Side-chain recognition between a minibinder and a Wzt C-terminal domain protein

The target was a bacterial Wzt C-terminal domain-containing protein, and the sequence used may represent a single domain of it.

Target sequence: MTQRPSALPIELVYSILCDDVRLEVGNKLTFVGVFSAIFVPHLPATILKFAVVHHWRGEGTYLSEVRILSPDRKQAIAASHPASFSIPPGGYADNVTIFANVTLPVTGTYVVQTLVNSALFHEQPLPVGLLSEEEARRFPLVPPIGDRVH

Its site consisted mainly of beta strands, one of which offered its backbone for pairing, with hydrophobic side chains and short loops on either side. The binder was a minibinder of 94 residues.

Starting sequence: MYRYRVVVDGEEYEVVSPVPLSPEEVEAAVRRKLRFDEFMRKLDELPRSKIKFIANISLETEFSDGSVSSSFKMVLHVNGKRITFRASATLRRR

Backbone model:
Amino acid sequence: MTQRPSALPIELVYSILCDDVRLEVGNKLTFVGVFSAIFVPHLPATILKFAVVHHWRGEGTYLSEVRILSPDRKQAIAASHPASFSIPPGGYADNVTIFANVTLPVTGTYVVQTLVNSALFHEQPLPVGLLSEEEARRFPLVPPIGDRVH
Amino acid sequence: MYRYRVVVDGEEYEVVSPVPLSPEEVEAAVRRKLRFDEFMRKLDELPRSKIKFIANISLETEFSDGSVSSSFKMVLHVNGKRITFRASATLRRR
């Protein structure tokens, strides 16, 4: 959860993990199901859909990428393609990166990395753990947003 | 804050804006949301058990003398193929 110092005239105001994003009339975003950890009944587990949302201030045109690293940092289990975004002076930009069918192989603290112009800009942890058998029975087999619990 | 009620494609919407909007700007704001909703619906319709995809949505908001301009680009990557959706709207004071 630390933004690295940057020579670029850009500030990451927030980075949010959530199940879904809606756009309201009037250009406001609603984040549905904000989470900071994932709990599943068993591993490996496939997460059906989630979003990483970035809110940027500053100015200029950049490429953003989002990577999710395994706990040992040796494997990128998901990575977006570079996507261009621009920040007008006095304005802002929002990026919503949606991953579908991401497989989590092991427990541990995964790393969600944000790259700007191919350089690491920000990291945040994503702990992944197991539900107890009692907890697993309490959640529906077919939940509205997939088969995981946050 | 300014509040507007508008009918778009037979449905009524409320738009709230910090600046005054023309009728065309109010309609554009609604149509931008409808395009976003359509993209999200299409993502949810993809077969989840067999298709990995990554979608990126970039929303850019600019303020200028008396107007607010917003645009977005939506890109979907499925099995290495890239599909691009675009939508934009400009909200002008006059």

In the starting model, the binder's third strand paired with the target strand running from Tyr92 to Ala100. Its first helix lay across target Val21, Leu23, Val25 and Ile98, and its fourth strand reached target Leu23, Asn27 and His81. All structures and changes in binding were computed, and none was confirmed by measurement. Each variant was made by editing the best binder so far, called the template.

The first variant had phenylalanine in place of Tyr13 and glutamine in place of Ile54. As long as both were included, the binder was predicted to track the template closely. Position 13, in the second strand, had no steady target contact in either form. On the third strand, Gln54 kept the isoleucine's packing against target Ser80 and Phe99 and added hydrogen bonds to His81, which may only have repaid the cost of taking an amide out of water. Neither edit was kept.

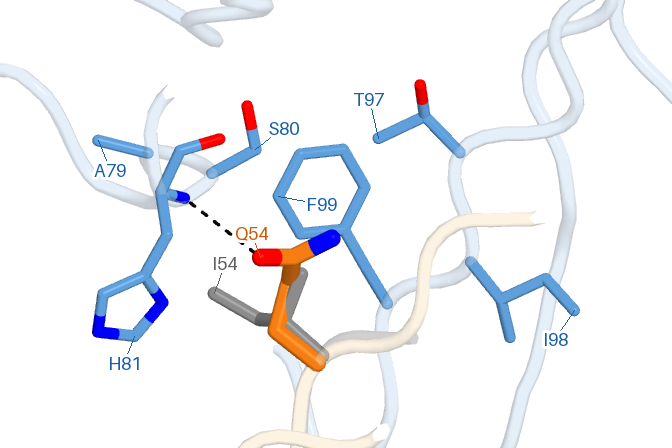
Glutamine (orange) in place of binder Ile54 (gray), with target residues in blue, including Ser80, His81 and Phe99. Each close-up shows one of several predicted models, with close polar atoms joined by dashes; some don't hold up in repeat predictions, and the text doesn't count them.

Methionine in place of Lys33, with tyrosine in place of Lys52, made for a looser binder in the prediction. In the helix, Met33 still touched target Val25 but could not donate the lysine's hydrogen bond to the Leu23 backbone. Tyr52, in a loop, gained contacts with target Ala78, Ala79 and Val102. The lost bond may have outweighed these gains, though the edits were not tested separately. Both were dropped.

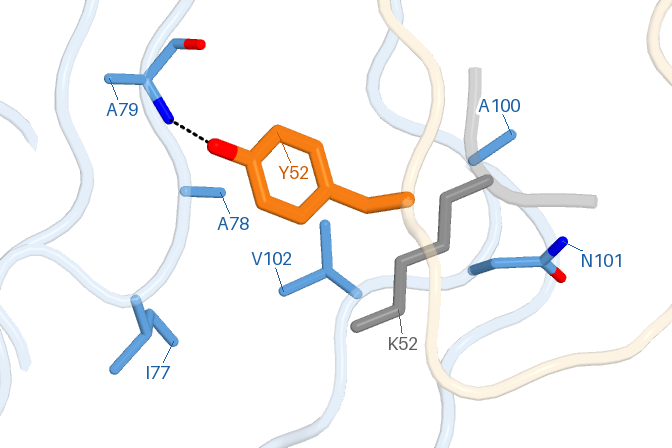
Tyrosine in place of Lys52, with target Ala78, Ala79 and Val102.

When the binder took on threonine in place of Asn56 and lysine in place of Leu59, its modelled engagement was preserved. Both lay on the pairing strand. Thr56 stayed against target Ala83 but lost a hydrogen bond to Thr97. Lys59 kept its backbone pairing with target Asp94, reached Leu29 and bonded to the Asn27 backbone. Losses and gains apparently balanced, and the template stood.

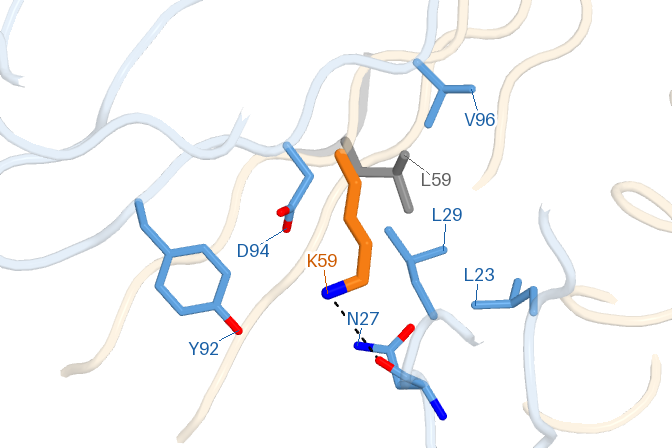
Lysine in place of Leu59, with target Asn27, Leu29 and Asp94.

The variant with leucine in place of Phe53 was computed to be affinity-reducing and was set aside. Both residues, at the start of the pairing strand, bonded through the backbone to target Ala100 and rested against it, so the contacts did not explain the difference. A broad aromatic ring may cover that small methyl group and its surroundings better than leucine can.

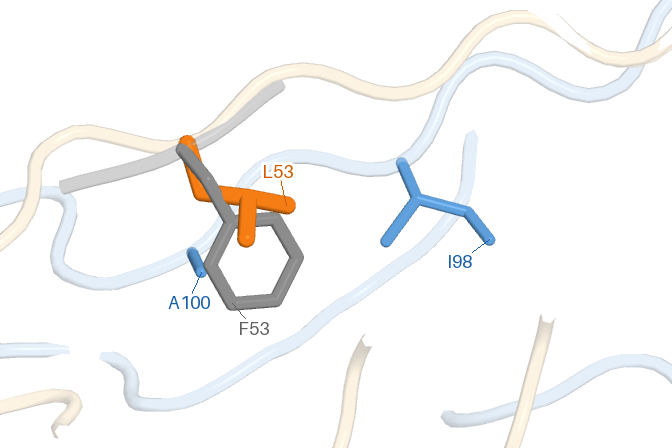
Leucine in place of Phe53, with target Ile98 and Ala100.

With asparagine in place of Phe36 and aspartate in place of Glu60, the binder was predicted to fall far below the template. No reliable placement on the target emerged, and the pair was dropped. In the template, Phe36 on the helix covered target Val21, Arg22 and Leu23, while Glu60 on the pairing strand bonded to the backbone of target Ser86. A small amide would poorly replace the ring, and a shorter acid might not reach its partner; either could have been responsible.

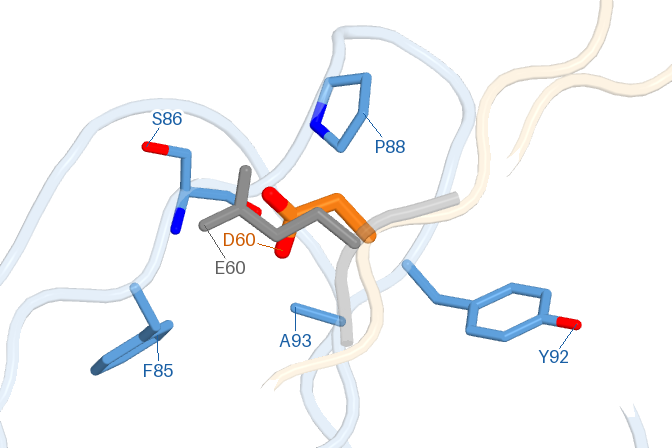
Aspartate in place of Glu60, with target Phe85, Ser86 and Pro88.

Glutamate in place of His77 left the binder neither tighter nor looser in the calculation. This fourth-strand position lay against target His81 in both forms, and the carboxylate added a hydrogen bond to it. As with Gln54, extra bonding to that histidine brought no evident benefit, perhaps because water competed for it. His77 stayed.

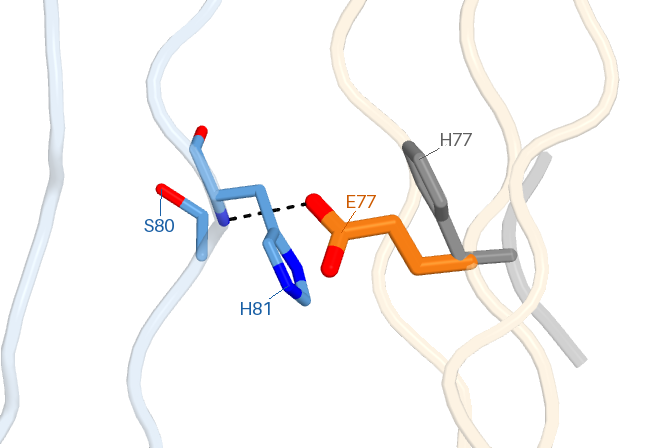
Glutamate in place of His77, with target Ser80 and His81.

When alanine stood in place of Pro47, predicted engagement was greatly enhanced. The proline, near the end of the helix, had only grazed target Asn101. Alanine settled against target Leu48 and Lys49 and made a backbone hydrogen bond to Asn101, which binder Lys52 now also pressed against. Proline's ring restricts the backbone, so its removal plausibly let the helix end seat more closely. This variant became the template.

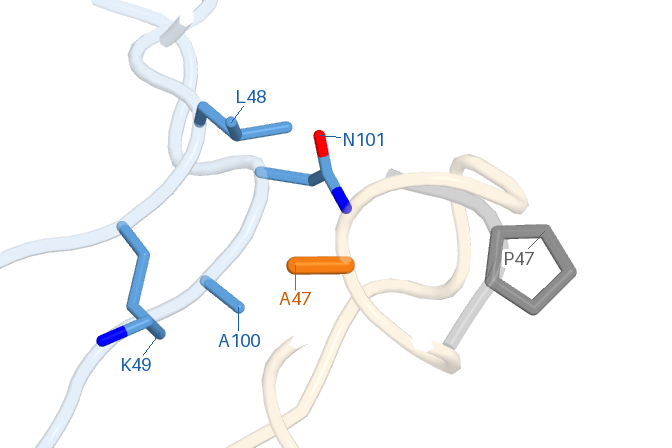
Alanine in place of Pro47, with the earlier binder overlaid on the new pose beside target Leu48, Lys49 and Asn101.

Glutamine in place of Asp44, with tyrosine in place of Ser70, was classed by prediction as affinity-neutral. On the helix, Gln44 traded a salt bridge with target Lys49 for a hydrogen bond, while removing a negative charge close to target Asp20. On the fourth strand, Tyr70 leaned on target Asn27 where serine had hydrogen-bonded. The lost attraction and relieved repulsion may have cancelled. Neither edit was retained.

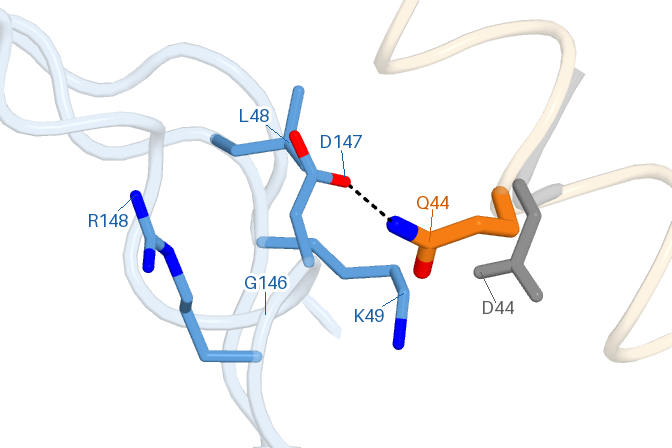
Glutamine in place of Asp44, with target Leu48 and Lys49.

As long as it carried aspartate in place of Arg48 and leucine in place of Glu62, the binder was expected to match the template. Its residue 48, at the helix end, now only brushed target Leu48, which probably explained the tolerance of a reversed charge. Late in the pairing strand, leucine met target Pro88 as glutamate had. The template was unchanged.

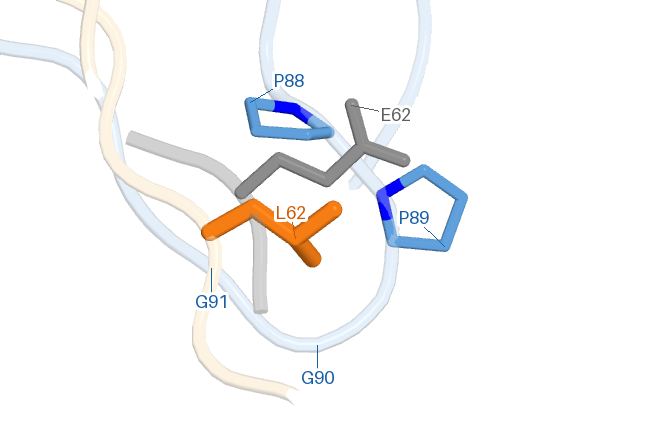
Leucine in place of Glu62, with target Pro88 and Pro89.

Glutamate in place of Ala29 made predicted binding neither stronger nor weaker, and was not adopted. This helix position sat at the rim of the interface, where alanine skimmed target Val25 and glutamate skimmed Gly26 and Asn27. The new charge could presumably remain in water.

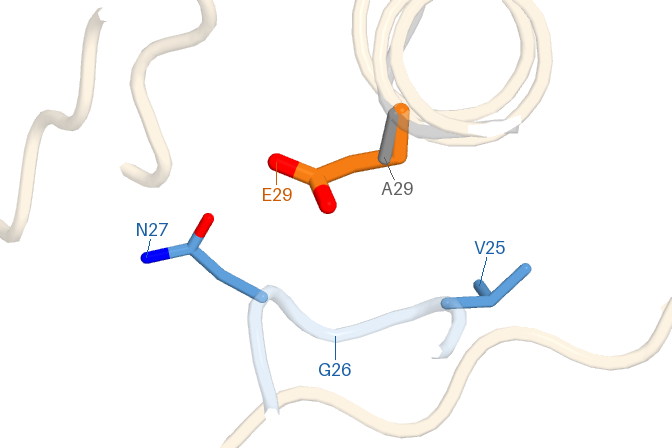
Glutamate in place of Ala29, with target Val25, Gly26 and Asn27.

Given asparagine in place of Ser70, the binder was predicted to preserve its engagement. The hydrogen bond to target Asn27 gave way to simple packing, as it had with tyrosine. This single edit suggested that the bond was readily replaced, and the template kept its serine.

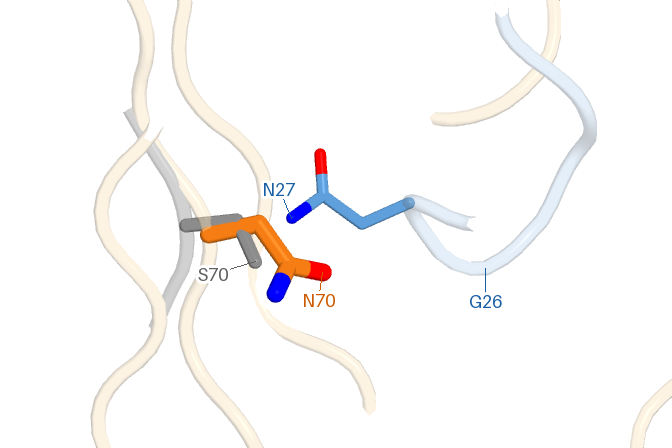
Asparagine in place of Ser70, with target Gly26 and Asn27.

The variant with asparagine in place of Arg32 and lysine in place of Arg48 was computed to be affinity-neutral. The shorter Asn32, on the helix, gave up the arginine's packing against target Asn27 and made only glancing contact there and at Leu23. Lys48 remained peripheral. Neither arginine appeared to contribute much, and the template stood.

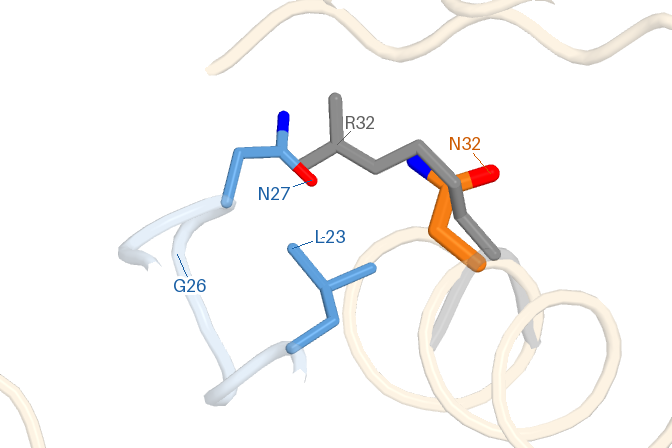
Asparagine in place of Arg32, with target Leu23, Gly26 and Asn27.

With methionine in place of Glu62 and histidine in place of Phe63, the binder was predicted to stay level with the template. Met62 maintained the contact with target Pro88, and His63 still lay against target Tyr92 while losing Gly91. This end of the pairing strand seemed to accept varied side chains. Neither edit was carried forward.

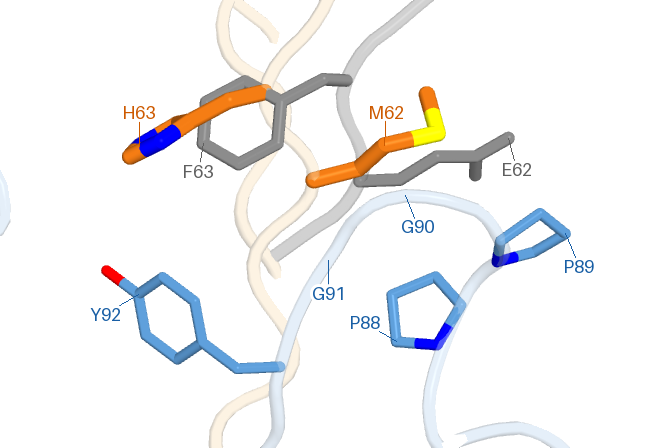
Histidine in place of Phe63 and methionine in place of Glu62, with target Pro88, Gly91 and Tyr92.

Arginine in place of Phe53, with phenylalanine in place of Asn56, loosened modelled binding, and both were dropped. Arg53 kept the backbone bond to target Ala100 but no longer packed there. Phe56 touched target Ala83 and Asn95 and lost the bond to Thr97. Since the Thr56 variant had lost that bond without evident cost, and Leu53 alone had fared worse, removal of the Phe53 ring was the likelier cause.

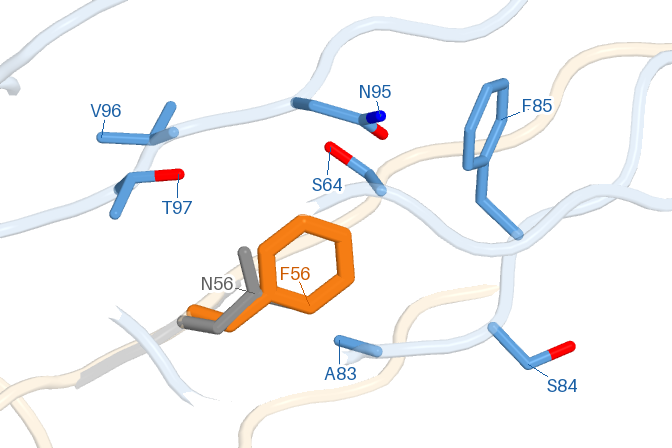
Phenylalanine in place of Asn56, with target Ala83, Asn95 and Thr97.

When the binder took on leucine in place of Phe72 and lysine in place of Ala89, its computed engagement was enhanced. Leu72, on the fourth strand, had less contact with target Leu23 than the ring had, and position 89, on the fifth, had no steady partner before or after. Binder Leu59 shifted its packing from target Asp94 to Leu29, a better hydrophobic match, but the contacts gave no clear explanation. Both edits entered the template, with no way to divide the credit.

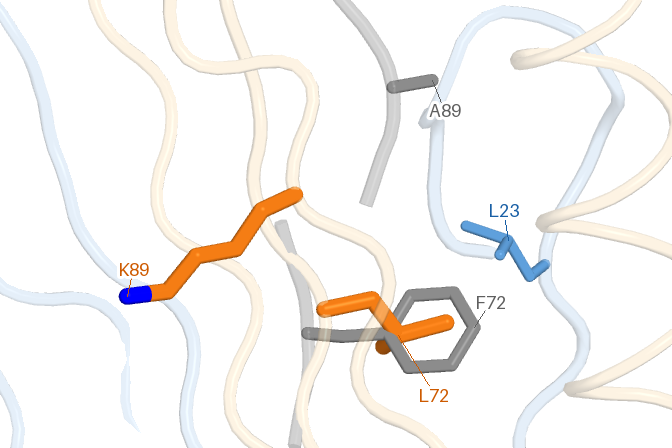
Leucine in place of Phe72 and lysine in place of Ala89, with target Leu23.

Arginine in place of Phe63, with methionine in place of Leu72, was predicted to be affinity-neutral. Arg63 left target Tyr92 and only skirted Gly90 and Gly91, while Met72 touched target Leu23 as lightly as leucine had. An aromatic ring at binder position 63 thus appeared dispensable. The template remained as it was.

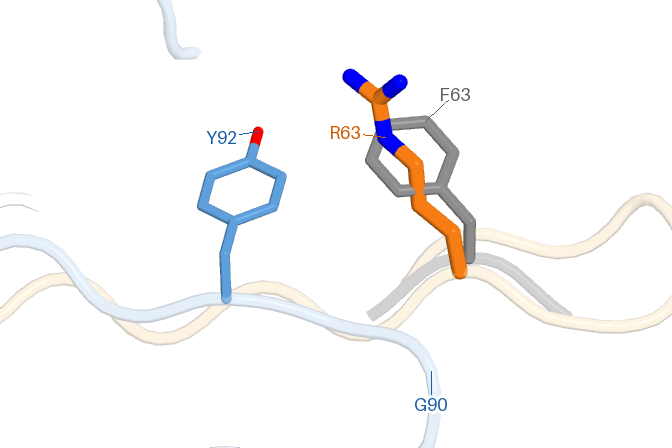
Arginine in place of Phe63, with target Gly90 and Tyr92.

As long as serine in place of Ile57 and phenylalanine in place of Ser70 were included, the binder was expected to underperform the template. Ser57, midway along the pairing strand, kept its backbone bond to target Val96 but lost the hydrophobic contact. Phe70 rested on target Asn27 without a hydrogen bond, like the earlier tolerated replacements. That pointed to the small, polar Ser57, although the Ile57 packing had also lapsed in the preceding variant without penalty. Both edits were discarded.

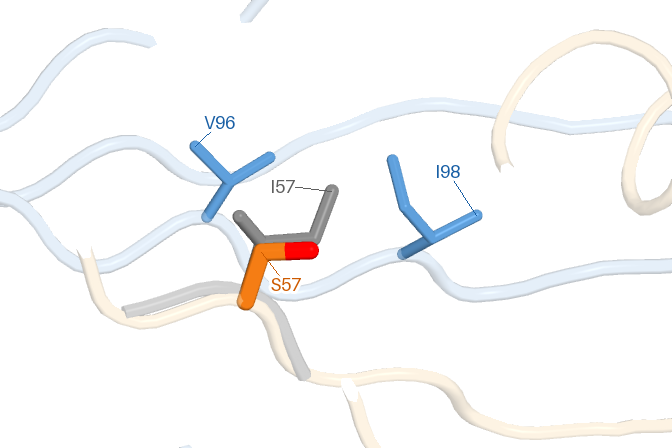
Serine in place of Ile57, with target Val96 and Ile98.

Phenylalanine in place of Arg32, with valine in place of Thr61, made the binder tighter in the prediction. Phe32 exchanged the arginine's contacts with target Asn27 for packing against Leu23, and binder Lys89 now hydrogen-bonded to target Asn27. Val61 kept the threonine's backbone pairing and packing with target Tyr92, presenting a methyl group where there had been a hydroxyl. Better nonpolar matching at either position could have accounted for the gain, and both edits were kept.

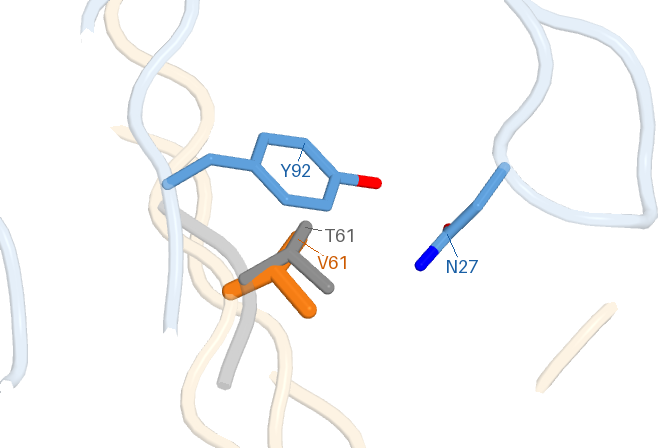
Valine in place of Thr61, with target Asn27 and Tyr92.

That variant was the best of the series and was predicted to bind far better than the starting design, from which it differed by Phe32, Ala47, Val61, Leu72 and Lys89.

Final sequence: MYRYRVVVDGEEYEVVSPVPLSPEEVEAAVRFKLRFDEFMRKLDELARSKIKFIANISLEVEFSDGSVSSSLKMVLHVNGKRITFRASKTLRRR

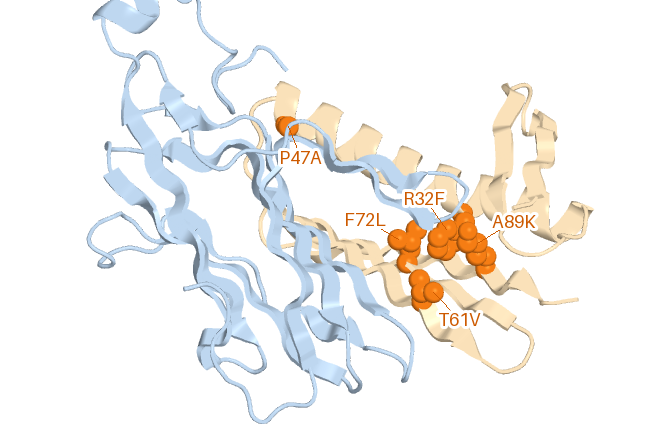
The final complex, with the target pale blue, the binder pale orange and the side chains that differ from the start as orange spheres.

The predictions favored a binder whose residues 53 to 61 paired with the target strand from Ala100 back to Tyr92, carrying hydrophobic side chains at alternate positions. Phenylalanine was preferred at 53 and, less certainly, isoleucine at 57. On the helix, the clearest preference was for alanine over proline at 47, beside target Leu48, Lys49 and Asn101. Around target Leu23, the best model placed the binder's aromatic Phe32 and Phe36 and the hydrogen-bond donor Lys33, though the evidence for these, as for Val61, Leu72, Lys89 and Glu60, came only from paired edits.

The predictions disfavored leucine at binder position 53, and also the pairs that put arginine there, removed the donor at 33, or brought small polar residues to 36 or 57. Binder positions 29, 44, 48, 62, 63, 70 and 77 accepted other side chains in at least some variants, and added hydrogen bonds to target His81 brought no predicted advantage.